Designing a nanobody against a Campylobacterota acylphosphatase

A phenylalanine in a loop is the landmark of this site on acylphosphatase from Campylobacterota. Just after it comes a helix carrying an arginine, a lysine and a second phenylalanine. The binder is a nanobody (VHH) of 117 residues.

Target sequence: MEWYRFIIFGKVQGVFYRKFVSQAMMKKHYKGYIQNLDDGTVEVVAEVFDDDFNTFMAILNEGSPSSLVEDIQYEIIDDAEFTTDGFEIRY

Starting nanobody: QWQLVESGGGLVQAGGSLRLSCTASGFSIINFALGWYRQTAGNEREWVAFILSDGSTIYADSVKGRFTISRDNAKNTVYLQMNSLKPEDTAVYYCAADDRKGRYDSWGQGTPVTVSS

All structures and outcomes here are computed, and none has been confirmed by experiment. Residues are numbered sequentially along each chain, not by an antibody scheme.

In the starting model, the binder's Ala33, Trp47 and Phe50 together cover target Phe16, Phe20 and Pro65, while Asp98 in CDR3 meets the target loop from Gly14 to Phe16. Each candidate mutates the incumbent, the best design so far.

1. What does L52D+D99R do? Binder Leu52, in CDR2, rests against target Val15 and Ser66, and Asp99, in CDR3, makes a backbone hydrogen bond to target Arg18. Prediction: Modelled affinity falls, and the starting design stays. The model finds no reliable pose, so there are no new contacts to read. A charge beside nonpolar Val15, or an arginine near Arg18, could each be responsible.

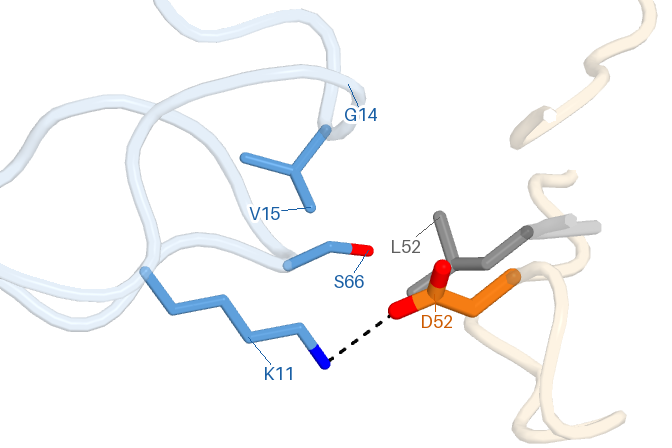
L52D near target Lys11, Gly14, Val15 and Ser66, with the old side chain gray, the new one orange and target residues blue. Only one of the repeated predictions is pictured each time, with dashes for its possible hydrogen bonds; the discussion ignores those that don't recur across predictions.

2. How does F50I+D98L fare? Phe50, in CDR2, touches target Phe16, Phe20 and Pro65. Binder Asp98 hydrogen-bonds to the backbone of target Gly14, Val15 and Phe16 and forms a salt bridge with Arg18. Prediction: The pair is predicted to weaken binding and is dropped. The binder cannot be placed with confidence. Leucine cannot make the carboxylate's bonds, which is a likely cost, though losing the ring at 50 may also matter.

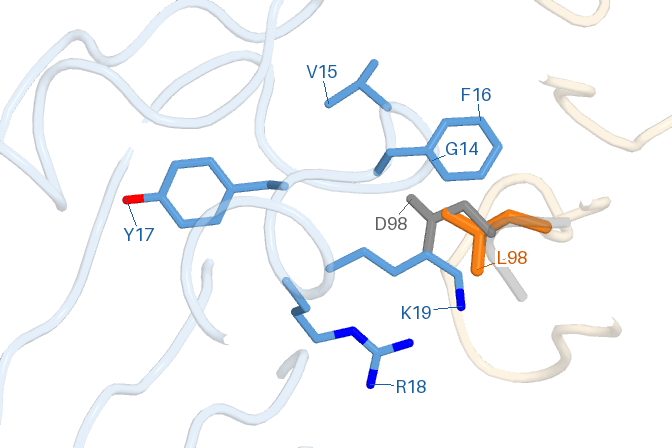
D98L beside the target stretch from Gly14 to Lys19.

3. What follows from F50W+G102H? Phe50 sits on the same nonpolar patch, while Gly102, in CDR3, only grazes target Tyr91. Prediction: Computed affinity falls sharply, leaving the incumbent in place. Again no trustworthy pose emerges. Tryptophan may be too bulky here, but its effect cannot be separated from the histidine's.

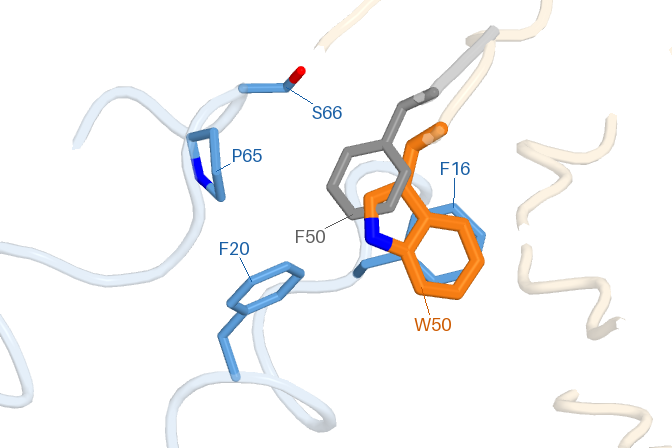
F50W with target Phe16, Phe20, Pro65 and Ser66.

4. What is the effect of R100Q+R103L, both in CDR3? Arg100 forms a salt bridge with target Asp38, and Arg103 has no lasting contact. Prediction: Modelled affinity rises greatly, and this candidate becomes the incumbent. Gln100 gives up the salt bridge and makes a backbone hydrogen bond to target Asn36, while Leu103 settles against target Phe16, Arg18, Lys19 and Tyr91. Binder Ala96 now reaches Phe16, and binder Asp99 and Lys101 gain backbone hydrogen bonds to Asn36 and Arg18, respectively. Shedding positive charge and adding a nonpolar side chain probably lets CDR3 lie closer to this basic helix, though the credit belongs to the pair.

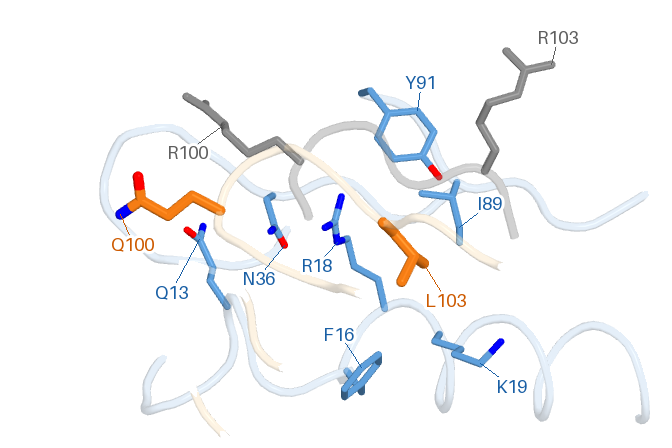
R100Q+R103L, with the old binder laid onto the new pose, among target residues including Phe16, Arg18, Lys19, Asn36 and Tyr91.

5. How does L103V+D105Y compare? Leu103 holds the contacts just described, and Asp105, also in CDR3, forms a salt bridge with target Lys19. Prediction: The pair is predicted to be strongly deleterious and is not kept. Val103 merely brushes target Arg18 and Tyr91, Tyr105 finds no stable partner, and binder Asp99 loses its bond to Asn36. Valine seems too short for the gap, and tyrosine cannot replace the charge pairing.

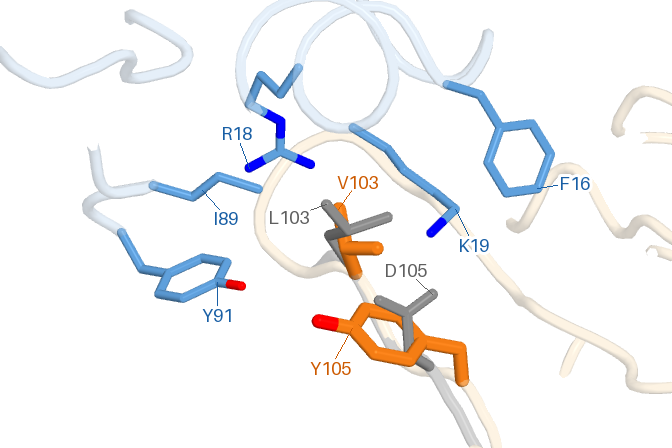
L103V+D105Y with target Phe16, Arg18, Lys19, Ile89 and Tyr91.

6. What does G102D do alone? Gly102 makes a backbone hydrogen bond to target Arg18 in the incumbent. Prediction: The mutation is predicted to strengthen binding and is carried forward. Asp102 keeps that bond, while binder Asp99 loses its bond to target Asn36 and Leu103 eases away from target Arg18 and Tyr91. These contacts do not explain the gain. One possibility is that replacing a flexible glycine steadies the loop.

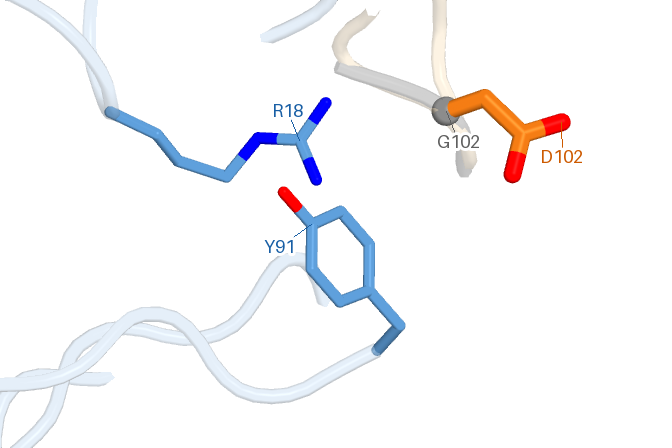
G102D beside target Arg18 and Tyr91.

7. What happens with F32A+G35Y in CDR1? Phe32 has no consistent contact with the target, and Gly35 is just within reach of target Phe16. Prediction: Computed affinity rises, and both mutations join the incumbent. Ala32 stays out of contact, but Tyr35 lies against target Phe16, Lys19 and Phe20. Binder Gln100 gains target Gln13 and Gly14, and binder Ile58 shifts from Pro65 to Ser66, while binder Tyr37 and Ala96 lose Lys19 and Phe16, respectively. The new ring plausibly fills space that glycine leaves empty, although F32A may contribute.

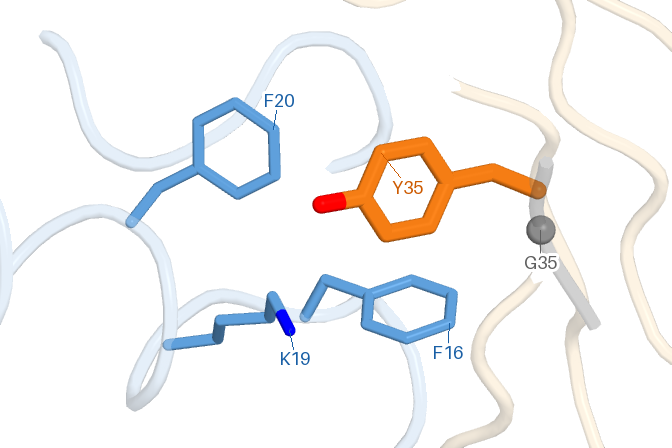
G35Y with target Phe16, Lys19 and Phe20.

8. How does the interface respond to F50P+Q100S? Phe50 now touches target Phe16, Phe20, Pro65 and Ser66. Gln100 lies along target Gln13 and Gly14, with backbone hydrogen bonds to Arg18 and Asn36. Prediction: The pair is predicted to be deleterious, so the incumbent stands. Ser100 keeps both bonds and adds one to the Gly14 backbone, and binder Leu52 gains Ser66, but Pro50 retains only a faint touch on Ser66. Lost aromatic packing is the likelier cause.

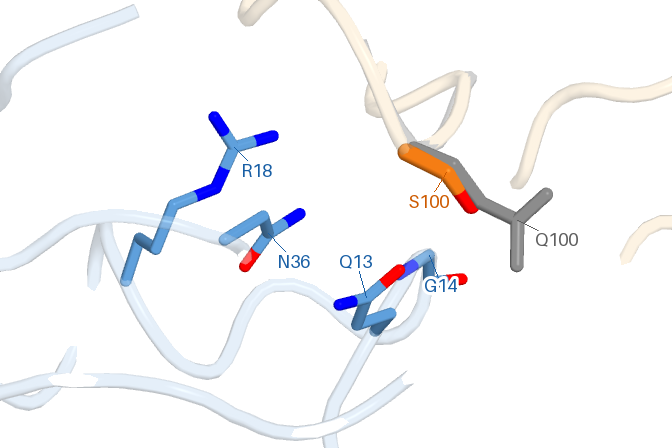
Q100S with target Gln13, Gly14, Arg18 and Asn36.

9. What about Q100K alone? It replaces the same glutamine, which contacts target Gln13, Gly14, Arg18 and Asn36. Prediction: The mutation is predicted to be neutral and is not adopted. Lys100 reproduces the packing and both backbone bonds, which suggests that this position relies more on its main chain than on the tip of its side chain.

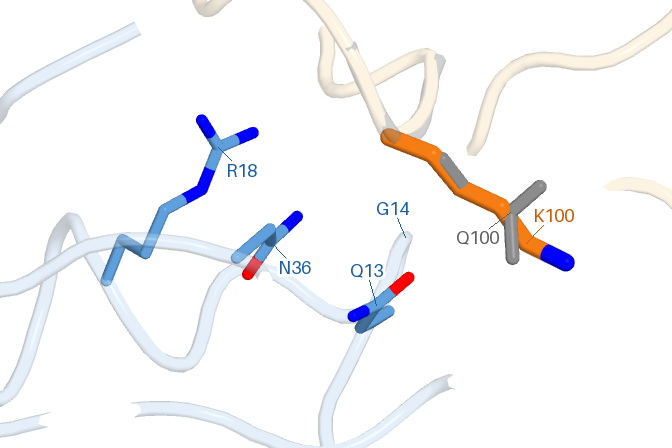
Q100K with target Gln13, Gly14, Arg18 and Asn36.

10. What does L103Y do? In the present incumbent, Leu103 leans on target Arg18 and Lys19. Prediction: Modelled affinity falls steeply, and leucine stays. Tyr103 contacts target Phe16 and Lys19, but binder Tyr35 loses Lys19, Asp105 loses its salt bridge to that lysine, and Asp98 loses its bond to the target Val15 backbone. The larger ring appears to disturb its neighbours' interactions.

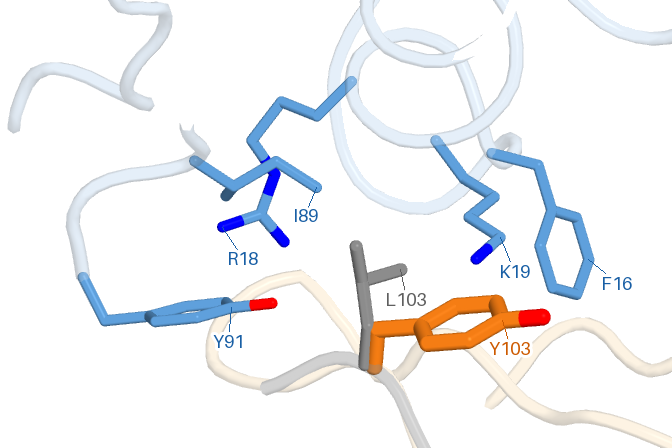
L103Y with target Phe16, Arg18, Lys19, Ile89 and Tyr91.

11. How does L52W+D102Q fare? Both old residues now make only glancing contacts, Leu52 with target Lys11, Val15 and Ser66, and Asp102 with target Arg18 and Tyr91. Prediction: This candidate is predicted to weaken binding greatly and is set aside. Trp52 meets Ser66 as binder Ile58 loses it, Gln102 meets Tyr91, and binder Leu103 gains target Phe16. The contacts do not account for so large a drop, though tryptophan may crowd CDR2.

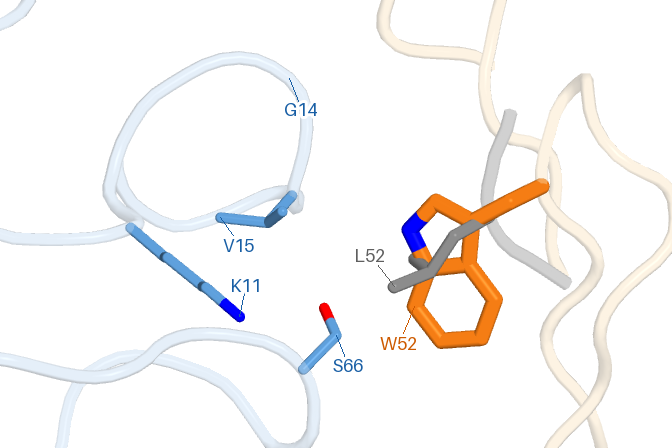
L52W near target Lys11, Gly14, Val15 and Ser66.

12. What is the effect of D102I? Asp102 sits at the fringe of target Arg18 and Tyr91. Prediction: Computed affinity holds about level, and the incumbent is unchanged. Ile102 rests on Tyr91, binder Leu103 adds target Phe16 and Ile89, and binder Gln100 loses target Gln13. Since isoleucine serves about as well as aspartate, the gain from G102D probably does not require a negative charge.

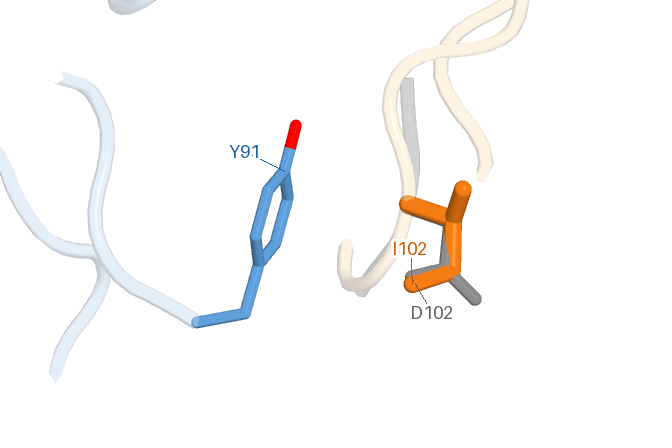
D102I beside target Tyr91.

13. What follows from Y35G+L103R, which restores two starting residues? Tyr35 touches target Phe16, Lys19 and Phe20, and Leu103 touches target Arg18 and Lys19. Prediction: The pair is predicted to be highly deleterious and is discarded. Gly35 scarcely reaches Phe16, and Arg103 only skims target Tyr91. Other contacts rearrange: binder Lys101 loses its bond to Arg18, for example, while Asp105 gains one to Tyr91. The likely cost is the packing lost around Lys19, perhaps with repulsion between Arg103 and the basic helix.

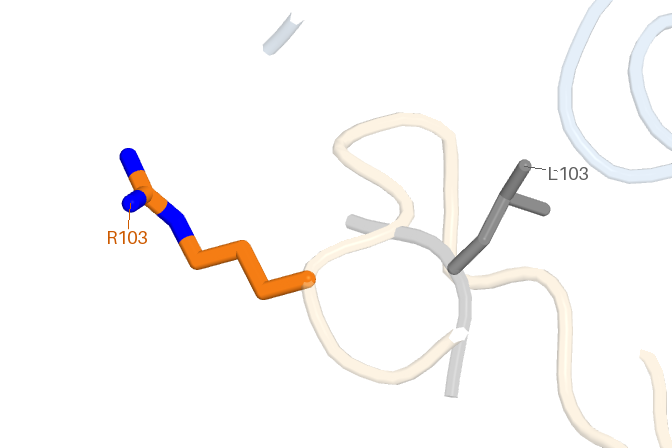
L103R, with the old binder laid onto the new pose and no target residue close enough to be drawn.

14. How does Y35G+L103Y compare? Tyr35 and Leu103 both contact target Lys19, the first also covering Phe16 and Phe20 and the second Arg18. Prediction: Expected affinity falls far below that of the incumbent, which stays. Tyr103 reaches target Phe16, Lys19 and Tyr91, but Gly35 hardly meets Phe16. Binder Ile58 gains target Pro65, and Gln100 loses target Gly14. A ring at 103 apparently cannot stand in for one at 35.

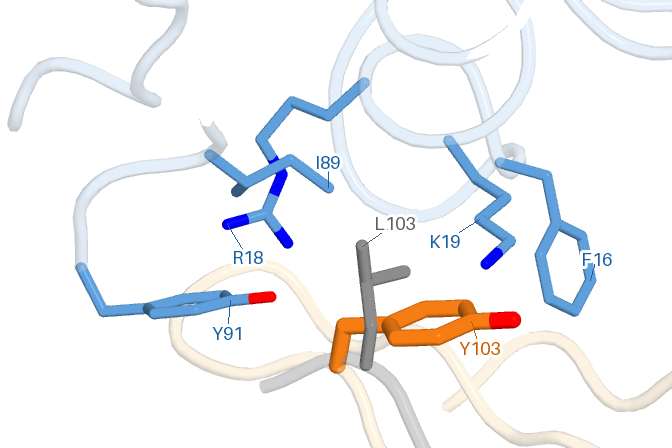
L103Y among target Phe16, Arg18, Lys19, Ile89 and Tyr91.

15. What does Y35W+L103M do? Between them, Tyr35 and Leu103 cover target Phe16, Arg18, Lys19 and Phe20. Prediction: The mutations are predicted to weaken binding severely, and neither is kept. Trp35 has the same partners as tyrosine, and Met103 adds target Phe16 and Tyr91 to leucine's, so the contacts leave the loss unexplained. Tryptophan's bulk or methionine's flexibility might give a poorer fit.

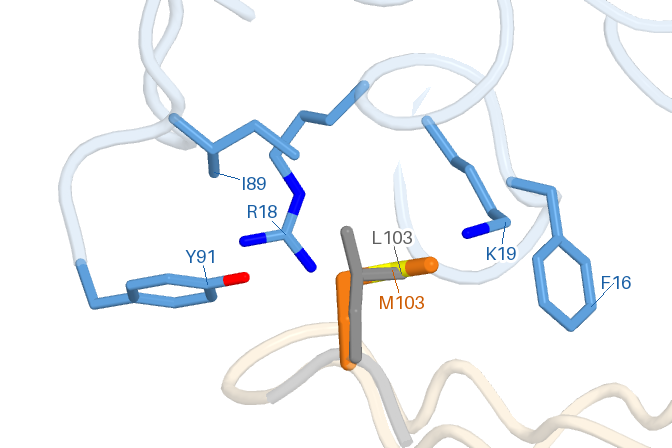
L103M with target Phe16, Arg18, Lys19, Ile89 and Tyr91.

16. What happens with Q100E+L103Y? Gln100 touches target Gln13 and Gly14 and makes backbone bonds to Arg18 and Asn36, while Leu103 rests on target Arg18 and Lys19. Prediction: There is a large fall in predicted affinity, and the incumbent remains. Glu100 preserves the glutamine's contacts. Tyr103 meets Phe16 and Lys19, with the same losses at binder Tyr35, Asp98 and Asp105 as in candidate 10, so the tyrosine is probably enough to explain the result.

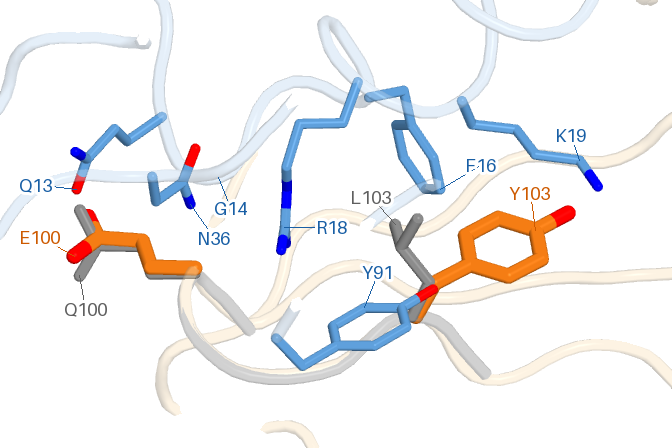
Q100E+L103Y with target Gln13, Gly14, Phe16, Arg18, Lys19, Asn36 and Tyr91.

17. How does A33G+I58T fare? Ala33, in CDR1, touches target Phe16, and Ile58, in CDR2, touches target Ser66. Prediction: The pair is predicted to be neutral and is not carried forward. Gly33 lightly brushes target Gly14 and Phe16, and Thr58 grazes target Pro65. Binder Gln100 loses Gly14, but Tyr35 gains a hydrogen bond to target Lys19 and Leu52 settles on target Val15 and Ser66. These gains may offset the lost packing.

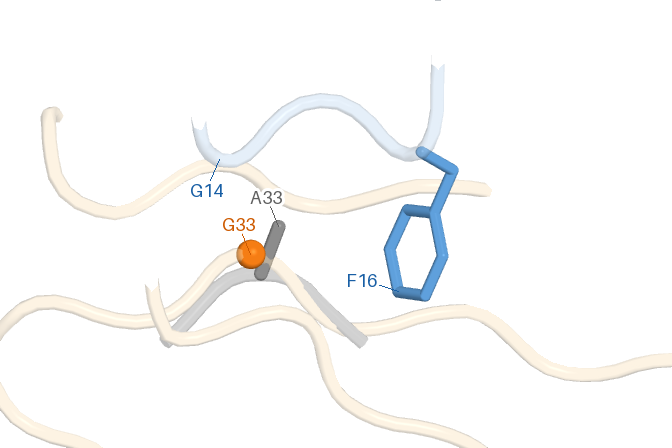
A33G beside target Gly14 and Phe16.

The best design overall is candidate 7, which carries F32A+G35Y+R100Q+G102D+R103L. Its predicted affinity is far above that of the starting nanobody, and its interface is modelled with confidence.

Final sequence: QWQLVESGGGLVQAGGSLRLSCTASGFSIINAALYWYRQTAGNEREWVAFILSDGSTIYADSVKGRFTISRDNAKNTVYLQMNSLKPEDTAVYYCAADDQKDLYDSWGQGTPVTVSS

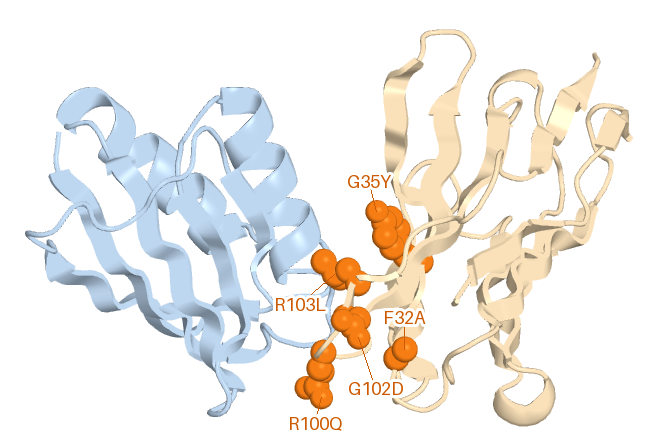
The whole final complex, with the target pale blue, the binder pale orange and the side chains that differ from the start as orange spheres.

The predictions favor a binder that covers target Phe16, Phe20 and Pro65 with aromatic side chains, here Tyr35, Trp47 and Phe50. They also favor carboxylates facing the basic helix: binder Asp98 pairs with Arg18 while bonding to the target loop's backbone, and Asp105 pairs with Lys19. At binder position 103, they favor a medium-sized nonpolar side chain, leucine, lying against Arg18 and Lys19. Most of these preferences are inferred from paired mutations, and that for Trp47 from contacts alone.

Binder positions 100 and 101 contribute backbone hydrogen bonds, and 100 accepts glutamine or lysine. Position 102 does better with aspartate than glycine and accepts isoleucine too, while 33 and 58 tolerate being trimmed together. The clearest single mutation to avoid is L103Y. The predictions also disfavor combinations that remove the rings at 35 or 50, replace the aspartates at 98 or 105, bring arginine to 99 or 103, or put tryptophan at 35, 50 or 52.